# Reading a nanobody interface, substitution by substitution

The target is a bacterial pyridoxamine 5'-phosphate oxidase N-terminal domain-containing protein, possibly just one domain of it.

Target sequence: MMNEQVKKILENNLWEAATVCSKGFPNVVPVGFKAVLDDGRLAIGDVFLKQTLENIEANHRIAISAFDPKTTEGYQIKGRADYVTDGPVVEKFKALAEELFHGACTTKGAVIITPEKIVVTTPGPDNKKILPLE

The binder is a 113-residue nanobody (VHH), which starts as: QVQLVESGGGLVQPGRSLRLSCAASGYNVSYNVAAWYRQAPGKQRELVASIYLDWLQTYADSVKGRFTISRDNGKNTVYLQMNSLKPEDTAVYYCNVNLGIYWGQGTQVTVSS

Backbone model:
Amino acid sequence: MMNEQVKKILENNLWEAATVCSKGFPNVVPVGFKAVLDDGRLAIGDVFLKQTLENIEANHRIAISAFDPKTTEGYQIKGRADYVTDGPVVEKFKALAEELFHGACTTKGAVIITPEKIVVTTPGPDNKKILPLE
Amino acid sequence: QVQLVESGGGLVQPGRSLRLSCAASGYNVSYNVAAWYRQAPGKQRELVASIYLDWLQTYADSVKGRFTISRDNGKNTVYLQMNSLKPEDTAVYYCNVNLGIYWGQGTQVTVSS
């Protein structure tokens, strides 16, 4: 289960998704087709993901950064990323892309992220604190 | 708490323009998916315009060329510029963010000769 404060920040702010290629070169992209799943995993709809998917296929590593620009409260979620092309998460993102964008963008699948480490990025005394996984 | 406050509606004559605003608090609209919907009396709510990453915009066929969705990330506000208004555009207009999760209360637009 995702900590409620982390969930609030993730649900209400843009995510930056960071991945690395096999040679260690980083890639960072903003993602807006995203969700915090009921079991505490994260999901990203495959909308305009190219290098991110190549990196995930190579090593299954991802970090998600999100913060509230008004309060500076923020978190980094590091974890395992798996790409899936069917199932209810993919169906939900496909339906949303069709409703909102009428084929101008589509999703071929979703990245499912299993959190392994949650780091506080909020400036101040809790900065870099590692939160327990629930 | 997430709040979306729409403003800018009103009564206007056909052919005139209005700009709707959706000011968000508790939710960061920057680069995220945002949309405007409308609902006329006795009709189903319909998508009017949507925006993602500030470069991908989609419009209902009935408003293409007349309406423009945009946002100001610094003001955390989403806009709908409505030009060449027609009586058929009469509706309550709703702002939506977070892929259908957060909705405003709506602002009335009435286009009447």

Residues are numbered sequentially along each chain, not by an antibody scheme. Every structure here is a computed model, and every binding outcome is a prediction rather than a measurement.

The target site has a largely hydrophobic patch formed by Phe33, Phe48, Leu96, Leu100 and Phe101, and a more polar stretch at Glu11, Asn12 and Asn13. Of the nanobody's three binding loops, CDR2 covers much of the patch, while CDR1 and CDR3 touch both regions. Framework residues Tyr37 and Leu47 meet the target helix bearing Glu99.

Each round is compared with the reference, meaning the best design so far.

## Round 1: Y52M+Q57K+G100L

Is the Y52M+Q57K+G100L version a better binder than the starting design?

Result: Yes, it is predicted to be far better, and it becomes the reference.

In CDR3, Gly100 has no stable contact, whereas leucine reaches target Leu96 and Leu100, plausibly burying more hydrophobic surface. In CDR2, Met52 loses tyrosine's hydrogen bond to the target Gly32 backbone but still lies against Gly32, Phe33, Phe48 and Phe101. Binder position 57 stays off the target, and Thr58 gains a hydrogen bond to the target Phe101 backbone. The substitutions arrive together, so none can take sole credit.

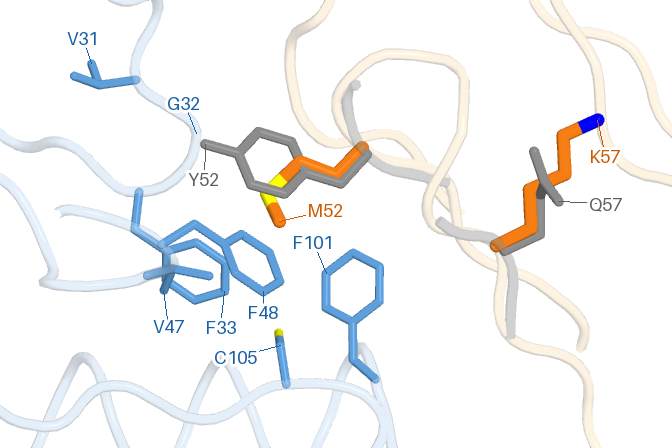
Y52M and Q57K, with old side chains gray, new ones orange and target residues, including Gly32, Phe33, Phe48 and Phe101, blue. Only one of the repeated predictions is pictured each time, with dashes for its possible hydrogen bonds; some don't hold up in repeat predictions, and the text doesn't count them.

## Round 2: L56R

What does L56R do to affinity for the target?

Result: It sharply reduces predicted affinity, so the reference stays.

Leu56 in CDR2 nestles against target Phe48, Phe101 and Cys105. With arginine, the model finds no reliable binding arrangement. The likely reason is the cost of putting a charge among nonpolar side chains.

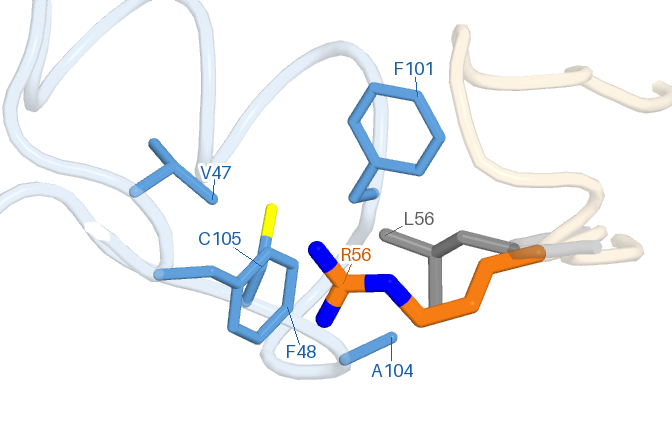
L56R laid onto the reference pose, near target Phe48, Phe101 and Cys105.

## Round 3: T58V

What's the verdict on T58V?

Result: Neutral. Predicted binding is about the same, and the substitution is not kept.

Valine resembles threonine in shape but lacks its hydroxyl. At this CDR2 position it keeps the packing against target Phe101, while losing the hydrogen bond to that residue's backbone and the contact with target His102. The bond apparently adds little, perhaps because it only replaces bonds to water.

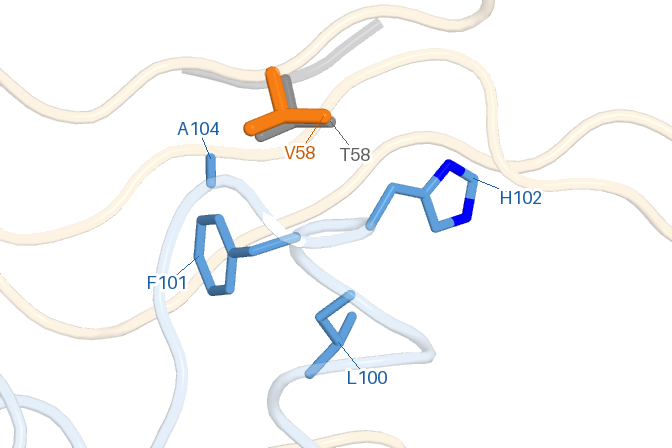
T58V beside target Leu100, Phe101 and His102.

## Round 4: A35G+S50N+L56F

Does A35G+S50N+L56F make a better binder than the reference?

Result: No, it is predicted to be much poorer and is set aside.

In CDR2, Asn50 preserves serine's hydrogen bond to the target Leu100 backbone, and Phe56 adds target Ala104 to leucine's partners. Gly35 in CDR1 gives up only a faint touch on target Leu100. Elsewhere, however, binder Tyr37 loses its hydrogen bond and packing with target Glu99, and binder Val33 leaves target Phe33. The larger side chains may shift the nanobody, or glycine may loosen its fold.

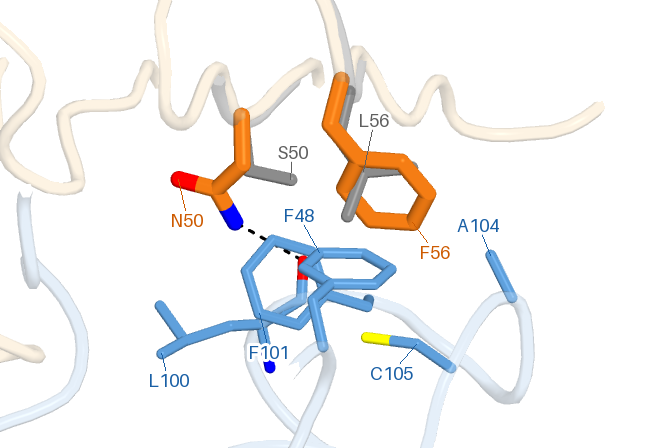
L56F and S50N with target Phe48, Leu100, Phe101, Ala104 and Cys105.

## Round 5: L53F

How does L53F affect affinity?

Result: It raises predicted affinity, and this variant becomes the reference.

Leu53 in CDR2 touches only target Pro30, whereas phenylalanine extends across Pro30, Val31 and Gly32. A flat ring probably suits this stretch, where glycine leaves the target backbone accessible.

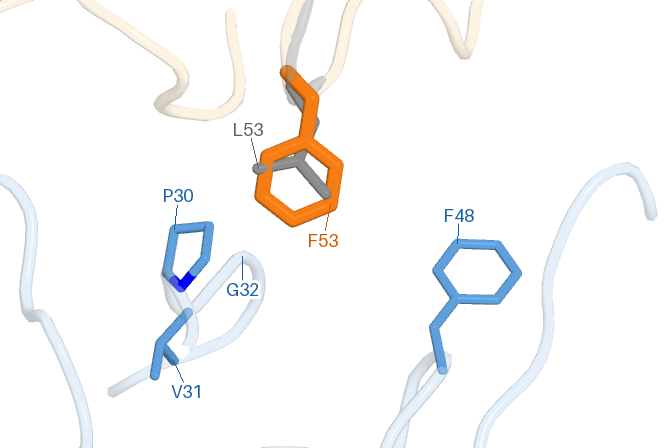
L53F with target Pro30, Val31, Gly32 and Phe48.

## Round 6: Y27I

What's the verdict on Y27I?

Result: Unfavourable, with weaker predicted binding. Tyr27 stays.

Both side chains at this CDR1 position rest against target Asn12, so the local contacts do not explain the result. Farther away, binder Asn98 gains a hydrogen bond to the target Glu11 backbone, but Tyr37 and Phe53 lose contact with target Leu100 and Pro30, respectively. Tyrosine may help set the angle of the whole nanobody.

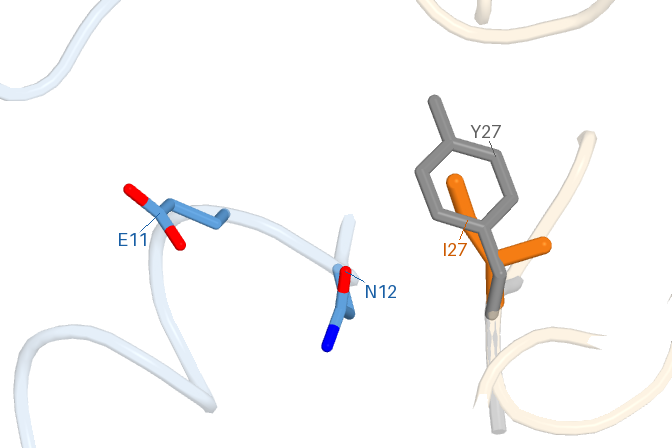
Y27I beside target Glu11 and Asn12.

## Round 7: Y31V+F53Y+L99W

Is the Y31V+F53Y+L99W version a better binder?

Result: No, it is expected to bind far more poorly, and the reference holds.

Val31 in CDR1 keeps target Leu14 and adds Asn13. Trp99 in CDR3 keeps target Phe33 and Leu96 and adds Leu100 and Phe101. Binder Tyr53, however, trades its packing for a hydrogen bond to the target Gly32 backbone, and binder Asn28 loses its backbone bond to target Asn12. Binder Val33 and Tyr37 each lose a packing partner too. Tryptophan's bulk may displace its neighbours, though its effect is not isolated.

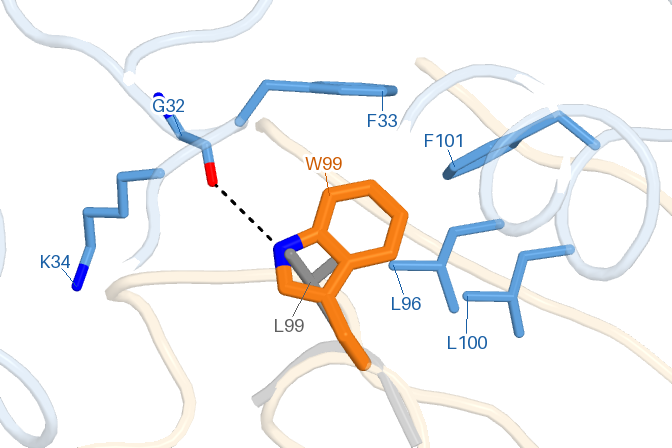
L99W among target Phe33, Leu96, Leu100 and Phe101.

## Round 8: N32G+L56E+N98S

What does N32G+L56E+N98S do to affinity?

Result: It greatly reduces computed affinity, and nothing carries forward.

In the reference, CDR1's Asn32 touches target Leu14 and CDR3's Asn98 grazes target Glu11. The variant yields no dependable complex to compare. Glu56 is the main suspect because, like arginine earlier, it brings a charge to target Phe48 and Phe101.

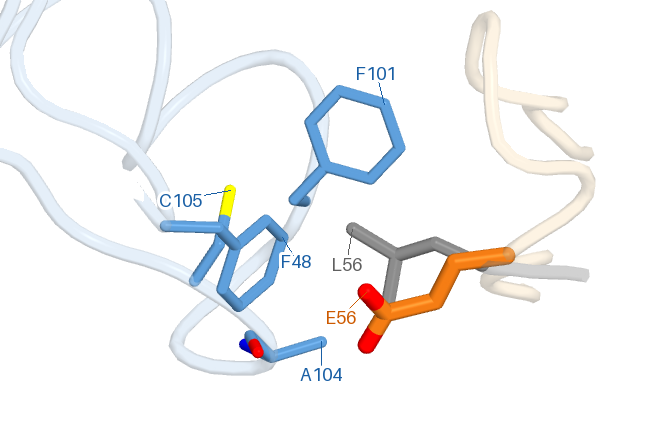
L56E laid onto the reference pose, near target Phe48, Phe101 and Cys105.

## Round 9: Y31I+L56F+L99E

What's the verdict on Y31I+L56F+L99E?

Result: Unfavourable, with far weaker modelled binding. The reference is unchanged.

The variant's placement is too uncertain to read new contacts. Glutamate replaces a leucine that lies against target Phe33 and Leu96, probably a poor setting for a charge. Changing binder Tyr31, which covers target Leu14, or enlarging binder Leu56 could also contribute.

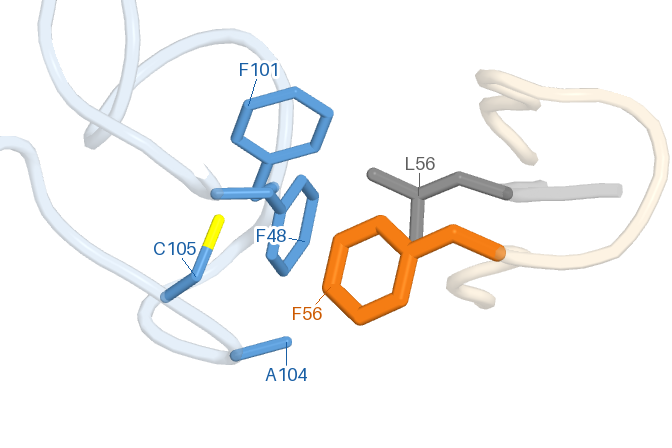
L56F with target Phe48, Phe101, Ala104 and Cys105.

## Round 10: N32Q+F53L+L100G

Does the N32Q+F53L+L100G version bind better than the reference?

Result: No, it is predicted to be much poorer and is dropped.

Binder Gln32 gains contact with target Asn13 and a hydrogen bond to target Lys34. The other substitutions restore starting residues: Leu53 withdraws from target Val31 and Gly32, and Gly100 releases target Leu96 and Leu100. Round 5 already favours phenylalanine at 53, and losing the helix contacts plausibly adds to the cost.

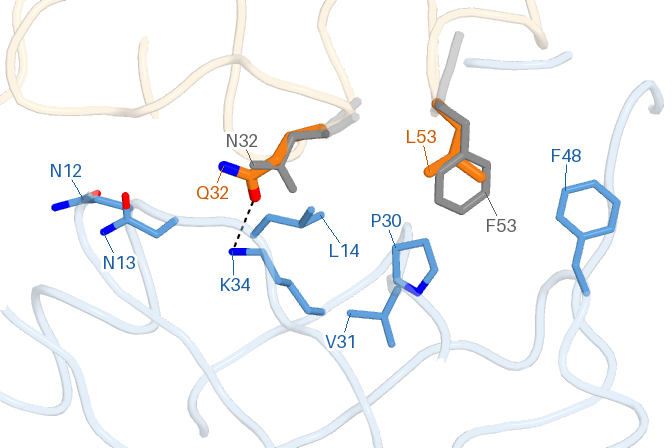
N32Q and F53L with target Asn13, Leu14, Pro30, Val31 and Lys34.

## Round 11: I51M+M52V+L100W

How does I51M+M52V+L100W change affinity?

Result: It lowers predicted affinity steeply, so the reference remains.

No convincing complex emerges. In the reference, CDR2's Ile51 only brushes target Phe101, while Met52 lies against target Gly32, Phe33 and Phe101. Valine may be too short to span that surface, and tryptophan too large for leucine's place on the target helix.

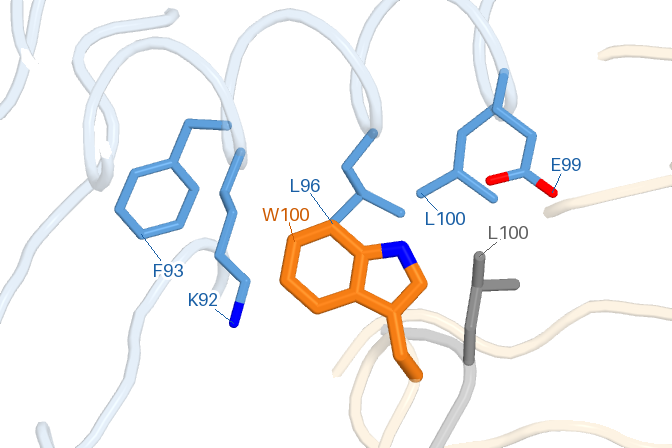
Binder L100W near target Phe93, Leu96, Glu99 and Leu100.

## Round 12: S50R+I51L+Y102F

What's the verdict on S50R+I51L+Y102F?

Result: Unfavourable. Expected binding is far weaker, and the variant is discarded.

The model cannot place this variant reliably. The binder's small Ser50 bonds to the target Leu100 backbone beside Phe101, where arginine may not fit. Y102F removes the CDR3 hydroxyl that presumably makes the hydrogen bond to target Asn12, while I51L alters a marginal contact.

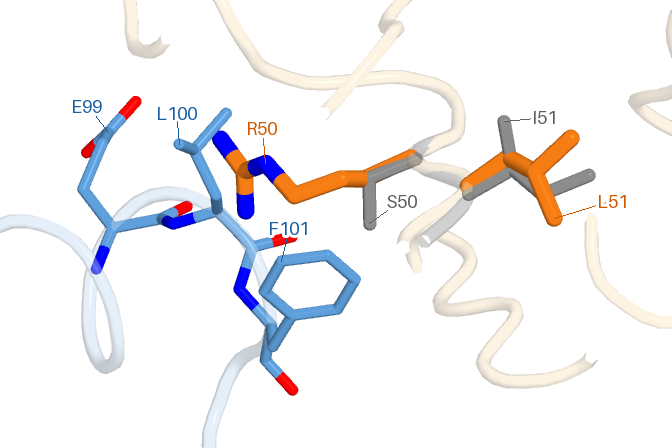
S50R and I51L laid onto the reference pose, near target Glu99, Leu100 and Phe101.

## Round 13: L56I+L99R+L100R

Is L56I+L99R+L100R an improvement on the reference?

Result: No, it is predicted to be a far poorer binder and is not kept.

Binder Leu99 and Leu100 together cover target Phe33, Leu96 and Leu100. Two adjacent arginines probably suit that oily surface badly, and isoleucine reshapes the CDR2 contact with target Phe48. Without a trustworthy model of the complex, both explanations remain tentative.

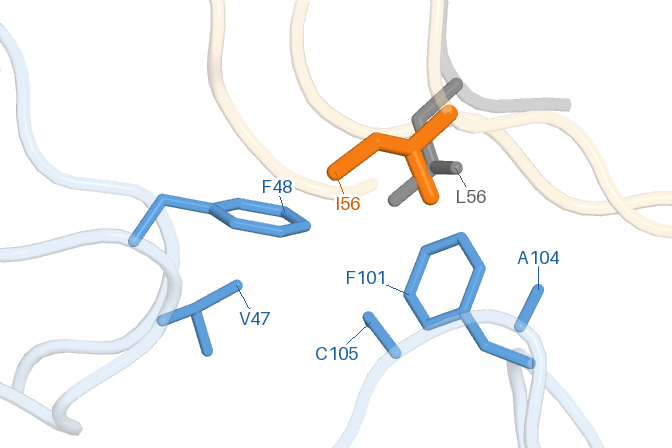
L56I beside target Val47, Phe48, Phe101 and Cys105.

## Round 14: T58V

What does T58V do to affinity now that the reference carries Phe53?

Result: It leaves predicted affinity about the same, and the reference stays.

Valine again gives up the hydrogen bond to the target Phe101 backbone, this time keeping contact with both Phe101 and His102. Shape appears to matter more here than the hydroxyl.

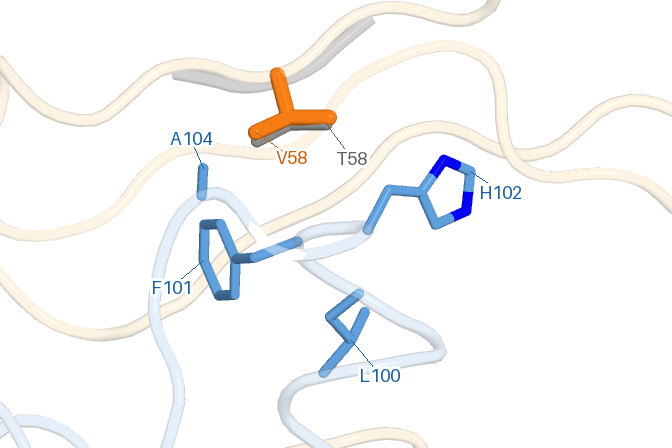
T58V with target Phe101, His102 and Ala104.

## Round 15: L56V+T58G+Y102K

What's the verdict on L56V+T58G+Y102K?

Result: Unfavourable, with much weaker predicted binding. None of these is adopted.

Binder Val56 retains leucine's partners, but Gly58 only skims the target and Lys102 loses tyrosine's hydrogen bond to target Asn12. The bonds from binder Asn28 to target Asn12 and from binder Tyr37 to target Glu99 also disappear, suggesting that the interface loosens in several places.

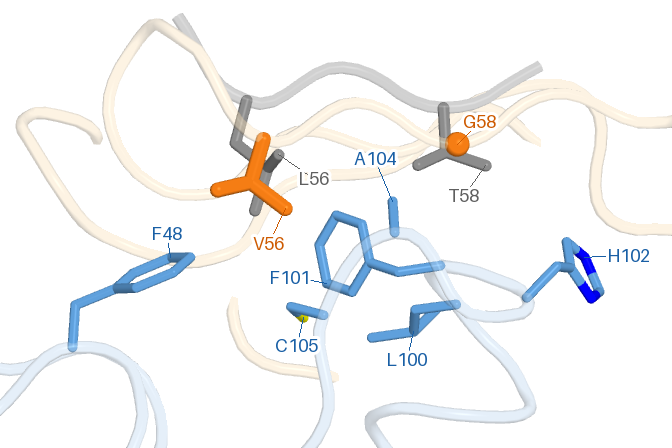
L56V and T58G near target Phe48, Phe101, His102 and Cys105.

## Round 16: N28Q+T58V+I101K

Is the N28Q+T58V+I101K version a better binder than the reference?

Result: Yes, it is predicted to be better, and it becomes the reference.

In CDR1, the longer Gln28 keeps asparagine's contacts with target Asn12, Asn13 and Pro69 and adds a hydrogen bond to the target Leu14 backbone. In CDR3, Lys101 forms a salt bridge with target Glu11, where isoleucine has no lasting contact. Binder Asn98 also gains a hydrogen bond to that glutamate. Val58 behaves as in round 14, so the gain probably comes from Gln28, Lys101 or both.

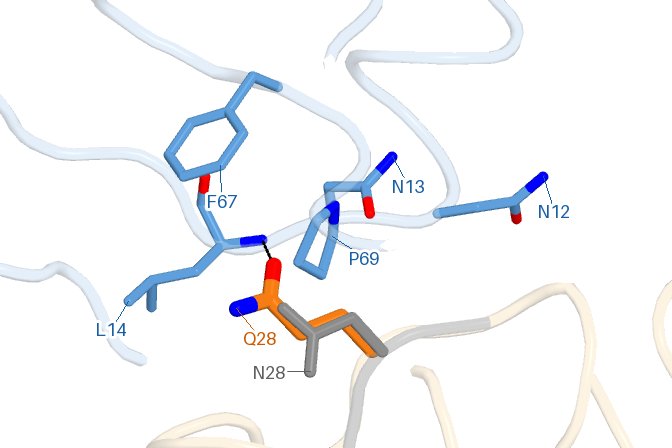
N28Q with target Asn12, Asn13, Leu14 and Pro69.

## The resulting design

The best design overall comes from round 16 and carries N28Q+Y52M+L53F+Q57K+T58V+G100L+I101K. It is predicted to bind far better than the start, with a confidently modelled interface.

Final sequence: QVQLVESGGGLVQPGRSLRLSCAASGYQVSYNVAAWYRQAPGKQRELVASIMFDWLKVYADSVKGRFTISRDNGKNTVYLQMNSLKPEDTAVYYCNVNLLKYWGQGTQVTVSS

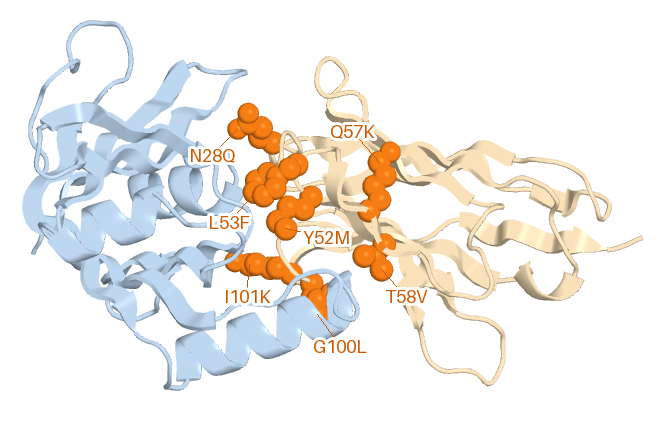
The whole final complex, with the target pale blue, the binder pale orange and side chains that differ from the start as orange spheres.

## What this target wants from a binder

On the hydrophobic patch, the predictions favour nonpolar side chains of moderate size. Binder Met52, Leu56, Leu99 and Leu100 cover the target's phenylalanines and helix leucines. Phenylalanine at binder position 53, lying along target Pro30 to Gly32, is the one gain shown in isolation. Position 58 accepts threonine or valine.

Around the patch, they favour matched polar partners: binder Gln28 and Tyr102 at the target's Asn12 loop, Lys101 at target Glu11, Tyr37 at target Glu99, and a small Ser50 at the target Leu100 backbone. Tyrosine is preferred to isoleucine at binder position 27.

The predictions argue against charge on the patch, most directly at binder position 56. Evidence from combined substitutions also cautions against charge or tryptophan at 99 and 100, larger residues at 50, and glycine at 58 or 100. They favour adding contacts while the rest of the interface stays largely in place.